Side-chain chemistry at an antibody interface with a Paenibacillus DUF4279 protein

The target is a DUF4279 domain-containing protein from Paenibacillus, possibly a single domain of it: MSLLSGACSLLIRGEGLDKESIDNNLKITHTGYIIKGQSIKHSKITAPKDVWTYEMKFQQDEKPSTVLRNLIMKLIPVKNYLYDDKFEDICIRMYLQSEWAQMYFDLSAAIIKVLAELNIRFEVSILSWGGVQE

The starting binder is an antibody Fv, with heavy and light chains each numbered sequentially: VH: QVQLVESGGGLVKPGGSLRLSCAASGFTFSDSYMNWVRQAPGKGLEWVGRIGIKFLGYTTDHAAPVKGRFAISRDDSENTLYLQMNSLKTEDTAVYYCTTGTKRDSRGYFEAFDVWGQGTMVTVSS VL: DIQMTQSPSSLSASVGDRVTITCRAGQSVGKFLNWYQQKPGKAPKLLIYAASSLQSGVPSRFSGSGSGTDFTLTISSLQREDFATYYCQQAYTGFSFGGGTKVEIK

The predicted pose of the binder on its target:
């Protein structure tokens, strides 16, 4: 049994994004919003663009593929809105975190086909704490 | 030789019911969103509804004039699309087409109906 | 449902004429606009998808342009087989059709 945690997120980047309009058109309330120029994580680096984020965290015992499917099901009905030229970048990000060095997740052929239909970049971000435990 | 063939049209009285079928061949039916489009005599085209694929829960969507009266279903094992029409009205008189299509190119995915049946006529008259 | 207004509703033209048909959406539909041709007694035939992309097998005299709310179908040199009714269709949310444009022999 893997102690895997994380989230699947939709990220939309651009300039002068209208977060309420995005919420209304996607029928999804953002979970995070970063304005261009905003400081990032106590660093001197500032956000180069506005970022609208909808994050779906993995619940206890949820497979990452289940959360990804649930996000996809929210996006398919409104996929044409996601192709709006005012959005400079759109991606689906799967964030995986584990106490173990080795992680596992899988994607069915059905998920891969529908990801291809969305035509949205898919990112995987991994944080492993394996090997730092005593 | 992609093909769609509608059947089940006919004469029905107002308030009646009718079930249309659409037999599909020559493509992977189970991967396709399927649609019904109608055309009243001498009138333009009107979208009736769509049904999605199994992975997405066979979700349906209907045009407002038929919502609650018409139901779309499919049988992927028989490559067949259905339209159940209830509480029929004279304004439902039309040729009913099943249709589908998706285009891909470097700009993205586009739903565009490039496969049509020949249609089946439904006449709602007292 | 997104209202689609198509004009003109009919026109008369001669073989060789340049024909222009317009379509206006009640709200932006981006590039998600299709054009169909329909001859009497036949099912519609897809001509243009995604505003400007020509469907396979469609002659190059057909072209589409526009994005957002305003779209145009152009037939650069009308042929005898082009006398038909033409429909625009938004494919952004739902699939509303325009009212059609009948192209007749002058």
């Amino acid at each position: 049994m893997s102690l895997l945690s994380g989230a699947c997120s939709l990220l939309i980047r651009g300039e002068g994004l209208d977060k309420e309009s995005i919420d209304n058109n996607l029928k999804i309330t953002h979970t995070g919003y970063i304005i261009k120029g905003q400081s990032i994580k106590h660093s001197k680096i500032t956000a180069p663009k506005d970022v609208w984020t909808y994050e779906m965290k993995f619940q206890q015992d949820e497979k990452p593929s289940t959360v990804l499917r649930n996000l996809i099901m929210k996006l398919i009905p409104v996929k044409n809105y996601l192709y709006d030229d005012k959005f400079e970048d759109i991606c689906i990000r799967m964030y995986l975190q584990s106490e173990w060095a080795q992680m596992y997740f899988d994607l069915s052929a059905a998920i891969i086909k529908v990801l291809a239909e969305l035509n949205i970049r898919f990112e995987v971000s991994i944080l492993s704490w394996g090997g730092v435990q005593e | 030789q992609v093909q769609l063939v509608e059947s089940g049209g006919g004469l029905v009285k107002p308030g009646g019911s009718l079930r249309l079928s659409c037999a599909a061949s020559g493509f992977t039916f189970s991967d396709s969103y399927m649609n019904w489009v109608r055309q009243a005599p001498g009138k333009g085209l009107e979208w009736v509804g769509r049904i999605g694929i199994k992975f997405l829960g066979y979700t349906t969507d209907h045009a407002a004039p038929v919502k609650g009266r018409f139901a779309i279903s499919r049988d992927d094992s028989e490559n067949t699309l259905y339209l159940q029409m209830n509480s029929l009205k004279t304004e439902d008189t039309a040729v009913y087409y099943c249709t589908t299509g998706t285009k891909r190119d470097s700009r993205g995915y586009f739903e565009a109906f490039d496969v049509w049946g020949q249609g089946t006529m439904v006449t709602v008259s007292s | 449902d997104i209202q689609m207004t198509q004009s003109p509703s009919s026109l008369s033209a001669s073989v060789g004429d340049r024909v222009t048909i317009t379509c206006r959406a009640g709200q932006s539909v981006g590039k998600f606009l299709n054009w169909y041709q329909q001859k009497p007694g036949k099912a519609p035939k897809l001509l243009i998808y995604a505003a400007s992309s020509l469907q396979s097998g469609v002659p190059s005299r057909f072209s589409g342009s526009g994005s957002g709310t305003d779209f145009t179908l152009t037939i650069s040199s009308l042929q005898r087989e082009d006398f038909a009714t033409y429909y625009c269709q938004q494919a952004y949310t739902g699939f509303s059709f325009g009212g059609g444009t009948k192209v007749e022999i002058k």

The site is mostly helical. It includes the hydrophobic target residues I76, A110, I111 and V114, the charged R69, K79, K113 and E117, and a stretch from N80 to D85 that runs into a loop. All structures and binding outcomes here are computed, and none is measured experimentally. Each trial is compared with the parent sequence, the best design up to that point.

The first trial is heavy Y109F/E111P, in CDR-H3. Y109 rests against target E117, while E111 only grazes target K79. Predicted affinity falls, and the variant cannot be placed reliably on the target. Proline removes a charge and constrains the backbone, and phenylalanine removes a hydroxyl, but this pair alone cannot show which matters.

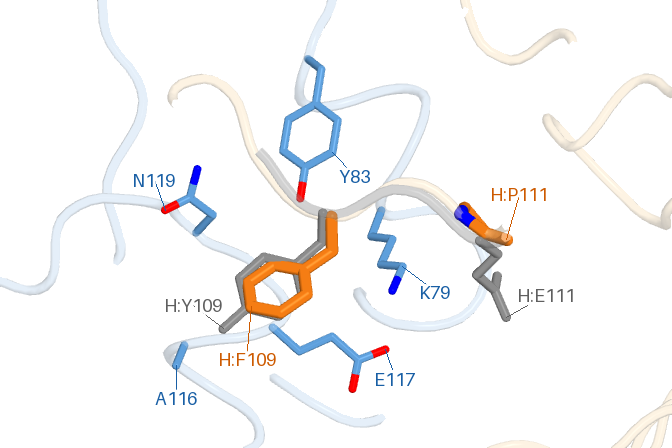
Heavy Y109F/E111P near target K79, Y83 and E117, with old side chains in gray, new ones in orange and target residues in blue. In every panel, a dashed line is a polar contact in that particular model; a bond that most other predictions lack is treated as absent in the text.

Heavy Y33F/Y109Q combines the same CDR-H3 position with Y33 of CDR-H1, which lightly touches target I76 and E117. The variant is expected to be a weaker binder, and its contacts are uncertain. Losing either the ring at 109 or the hydroxyl at 33 could be responsible.

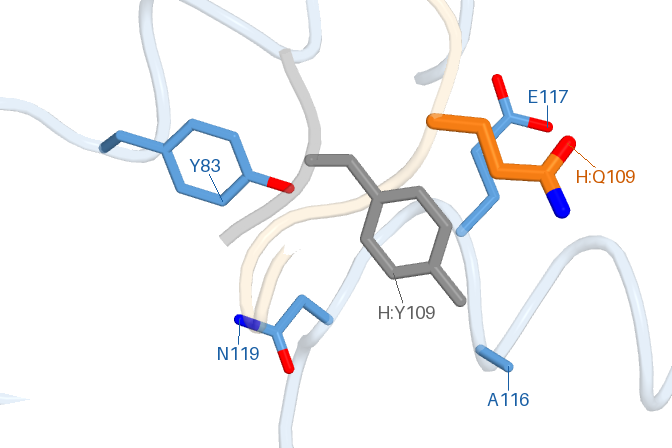
Heavy Y109Q, overlaid on the parent's pose, beside target Y83, A116, E117 and N119.

In heavy Y33H/L56N, Y33 changes together with L56, a CDR-H2 residue lying against target I76. Predicted affinity falls sharply, leaving no dependable structure. A polar amide is plausibly a poor neighbour for isoleucine, although the histidine may share the blame.

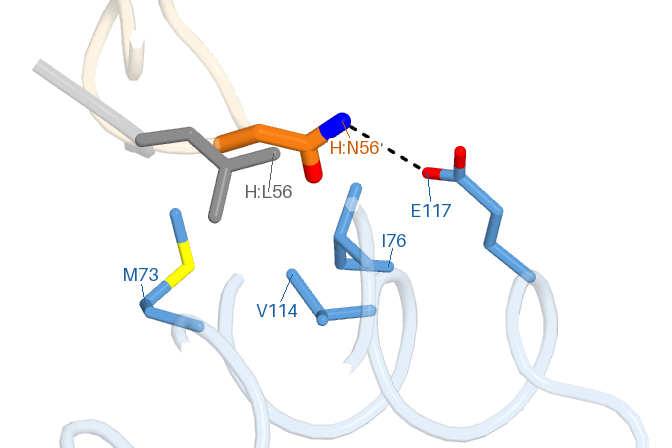
Heavy L56N with target M73, I76, V114 and E117.

Heavy F55Y adds a hydroxyl to a CDR-H2 ring that sits against target R69, A110, I111 and V114; the backbone of F55 also hydrogen-bonds to R69. This single swap is predicted to be very harmful. The new arrangement is unresolved, but the largely nonpolar patch probably offers the hydroxyl too little room or no partner to replace water.

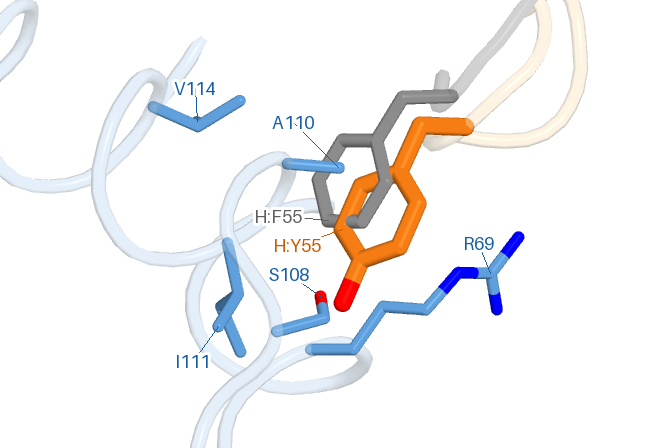
Heavy F55Y among target R69, A110, I111 and V114.

Next comes heavy D31Y with light Y92L. D31, in CDR-H1, forms a salt bridge with target K113. Y92, in CDR-L3, lies against target N80 and Y81 and hydrogen-bonds to N80 through its backbone. The pair scores far below the parent sequence and has no trustworthy pose. It gives up both a charge pair and an aromatic ring, and either loss might be costly.

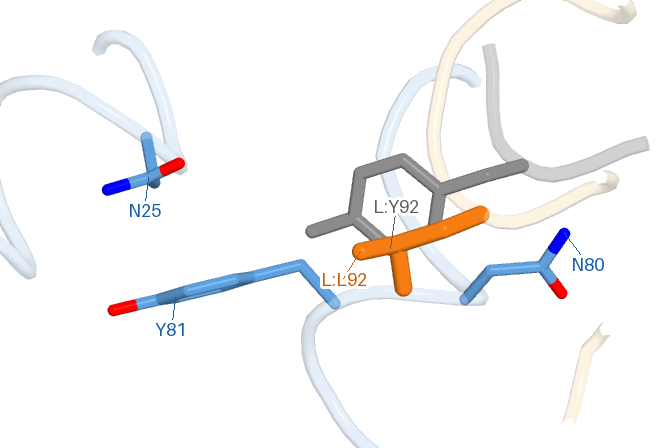
Light Y92L with target N25, N80 and Y81.

Heavy G57L/S106R enlarges residues in CDR-H2 and CDR-H3 that make no lasting contact with the target. Predicted affinity falls. The contacts offer no explanation, and the variant's placement is uncertain.

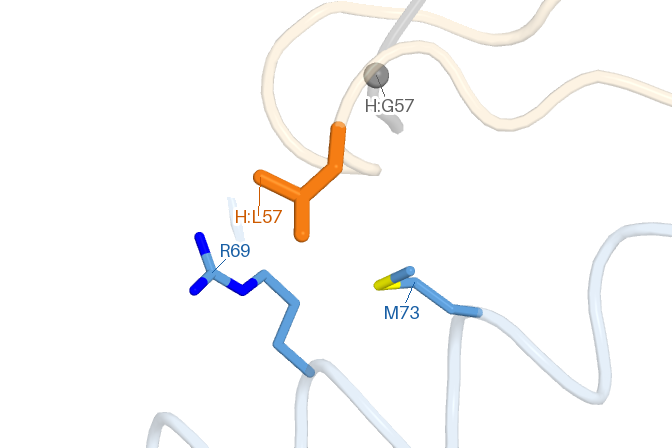
Heavy G57L near target R69 and M73.

Heavy Y33H is then paired with light Y92H, putting histidine at the slight contact with target I76 and E117 and at the firmer one with N80 and Y81. A weaker binder is expected, with no clear binding geometry. The smaller, more polar rings may cover these surfaces less well. The drop is milder than with heavy Y33H/L56N, suggesting that L56N carried a cost of its own.

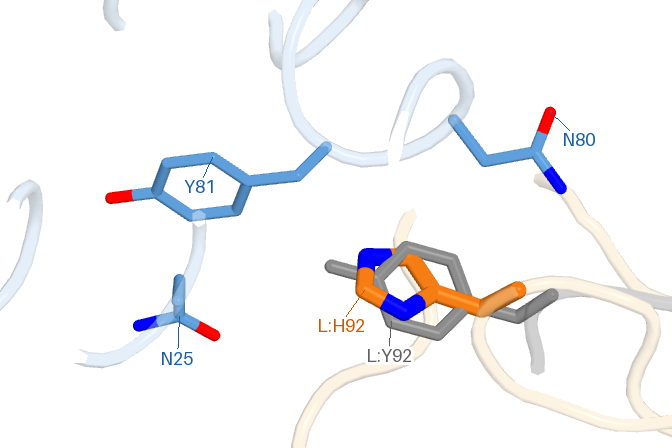
Light Y92H beside target N25, N80 and Y81.

Another trial joins heavy Y33W to light F32Y. Y33 brushes target I76 and E117, and F32, in CDR-L1, leans on target N80 and Y83. The combination is predicted to be harmful, and the model does not settle on a pose. Both positions stay aromatic but grow, so crowding at either is possible.

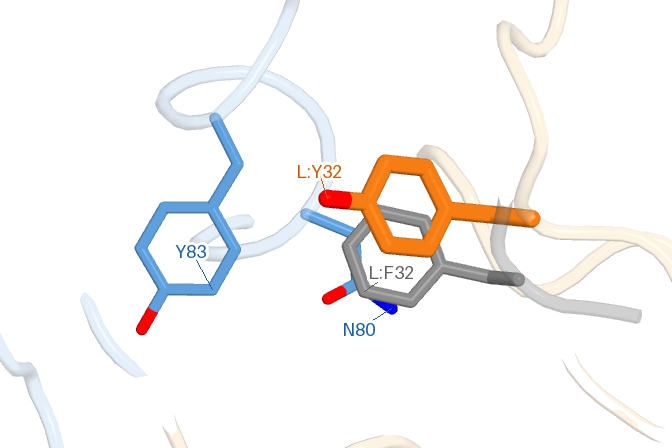
Light F32Y with target N80 and Y83.

Heavy D31N with light F32T neutralizes the partner of target K113 and shrinks the side chain against N80 and Y83. It scores below the parent sequence, with contacts that cannot be read reliably. Asparagine cannot form a salt bridge and threonine offers no flat face to Y83, so either could explain the loss.

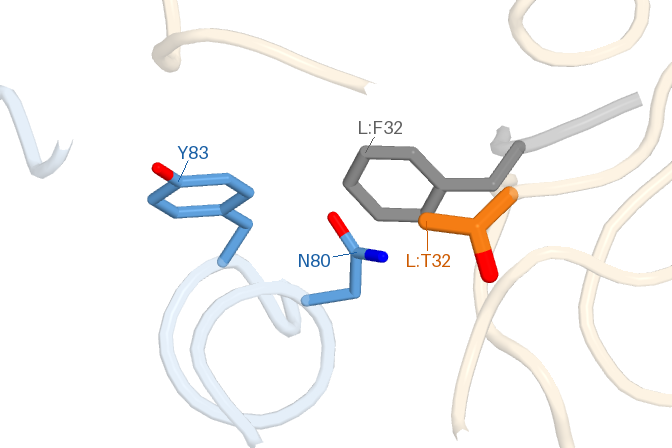
Light F32T next to target N80 and Y83.

Heavy Y33A with light F32L removes the ring near target I76 and E117 and the one against N80 and Y83. The result is expected to be a much weaker binder, again without a credible complex. The original rings may fit their surroundings closely, though neither position has been changed alone.

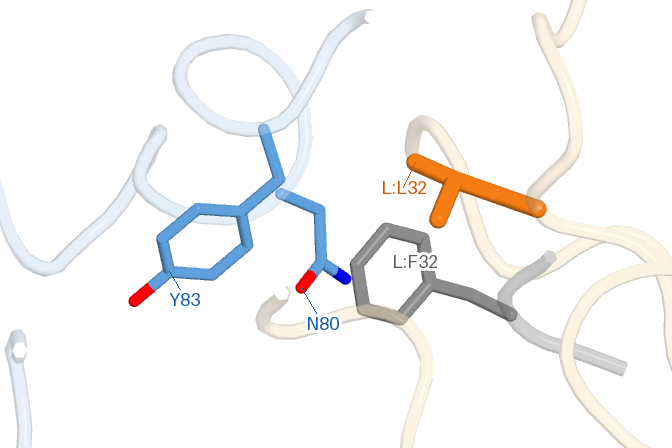
Light F32L alongside target N80 and Y83.

Heavy Y109F is now tried by itself, removing the hydroxyl from the ring against target E117. Predicted affinity rises, and the swap enters the parent sequence. F109 keeps E117 and also lies against target K79. The ring, rather than the hydroxyl, seems to be the useful part, perhaps covering the hydrocarbon portions of these long charged side chains. The result also points to E111P as the liability in the first trial.

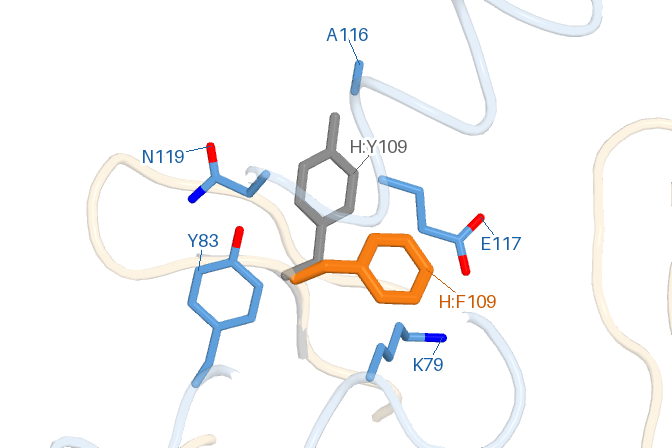
Heavy Y109F with target K79, Y83, A116, E117 and N119.

On this background come heavy G108L and light Y92Q. G108, in CDR-H3, just reaches target N119, and Y92 still lies against N80 and Y81. The variant scores far below the parent sequence and cannot be positioned with confidence. Leucine may disturb a loop shape that needs glycine, or glutamine may be a poor substitute for the ring.

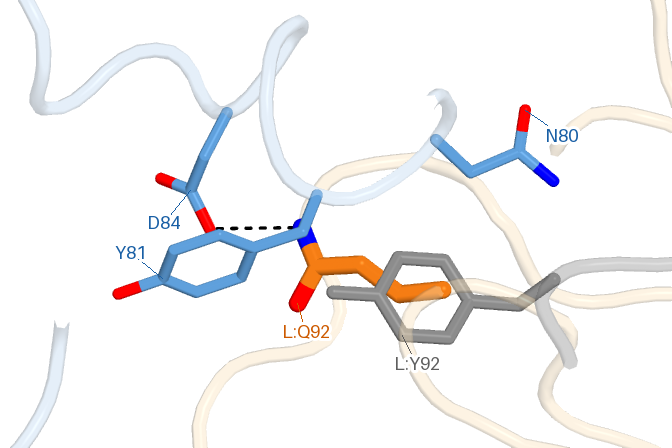
Light Y92Q near target N80, Y81 and D84.

Heavy G52L with light Y92F adds a side chain at a CDR-H2 position with no stable target contact, and trims the hydroxyl from the ring at N80 and Y81. The pair is predicted to be helpful, and both swaps are carried forward. F92 retains the tyrosine's packing and backbone hydrogen bond, while L52 lightly touches target I76. Heavy R50 also no longer lies close to the like-charged target K79. Relief of that repulsion may contribute, but the gain cannot be assigned to either swap.

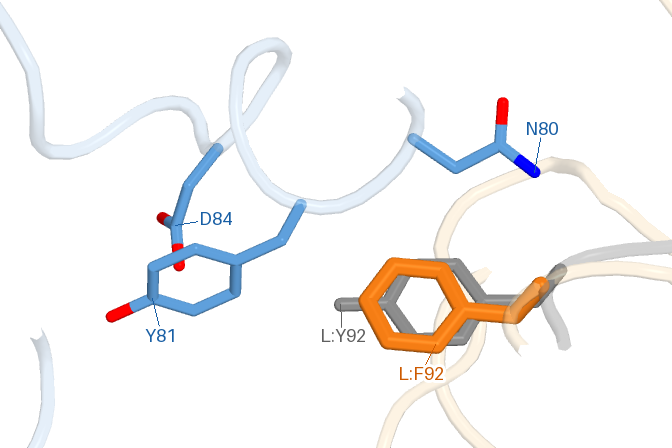
Light Y92F with target N80, Y81 and D84.

Heavy E111D with light G30N shortens an acid that by now forms a salt bridge with target K79, and adds an amide at a CDR-L1 position lacking any steady contact. This variant is expected to be a stronger binder, and both swaps are kept. D111 preserves the salt bridge, though it sits near the like-charged target E117. N30 hydrogen-bonds to target D85 and the backbone of Y83. Elsewhere, heavy R50 gains a hydrogen bond to the backbone of target P77 and heavy L52 settles against P77, while light F92 loses its backbone bond to N80. The new contacts plausibly outweigh the costs, although neither swap is isolated.

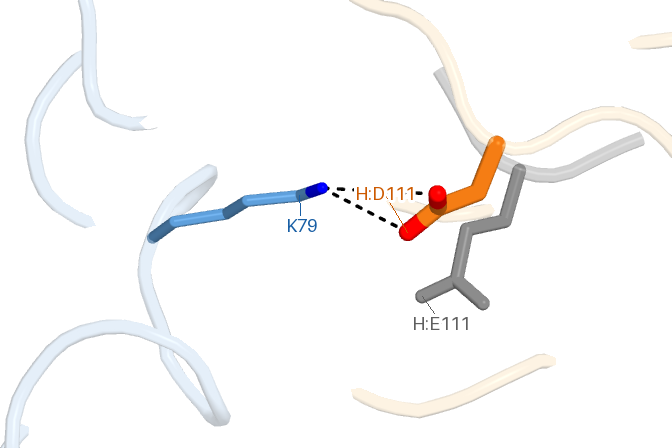
Heavy E111D and target K79.

The best design overall carries heavy G52L/Y109F/E111D and light G30N/Y92F. It scores far above the start, and its predicted interface is moderately confident. Its sequence is: VH: QVQLVESGGGLVKPGGSLRLSCAASGFTFSDSYMNWVRQAPGKGLEWVGRILIKFLGYTTDHAAPVKGRFAISRDDSENTLYLQMNSLKTEDTAVYYCTTGTKRDSRGFFDAFDVWGQGTMVTVSS VL: DIQMTQSPSSLSASVGDRVTITCRAGQSVNKFLNWYQQKPGKAPKLLIYAASSLQSGVPSRFSGSGSGTDFTLTISSLQREDFATYYCQQAFTGFSFGGGTKVEIK

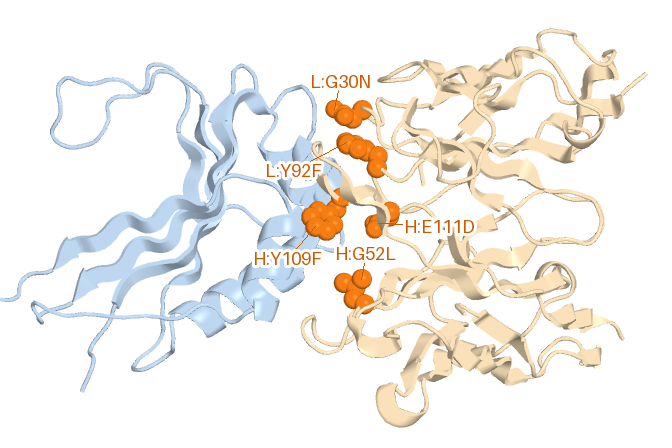
The final complex, with the target in pale blue, the binder in pale orange and side chains that differ from the start as orange spheres.

For this target, the predictions favor a nonpolar centre flanked by matched polar contacts. The clearest preferences, each from a single swap, are for phenylalanine over tyrosine at heavy 55, against target A110, I111 and V114, and at heavy 109, against target A116 and E117 in the final model. Evidence elsewhere comes from paired swaps and is less certain. It favors leucine at heavy 52 and 56, facing target P77 and M73/I76 respectively, and tyrosine at heavy 33, which in the final model hydrogen-bonds to target E117. It also favors phenylalanine at light 32 and 92, around target N80, Y81 and Y83. At the edges, aspartates at heavy 31 and 111 pair with target K113 and K79, and asparagine at light 30 reaches target Y83 and D85.

The predictions argue against a hydroxyl at heavy 55 and probably against proline at heavy 111. More tentatively, they discourage stripping the aromatic rings, making heavy 56 polar, neutralizing heavy 31 or replacing the glycines at heavy 57 and 108 with bulky residues.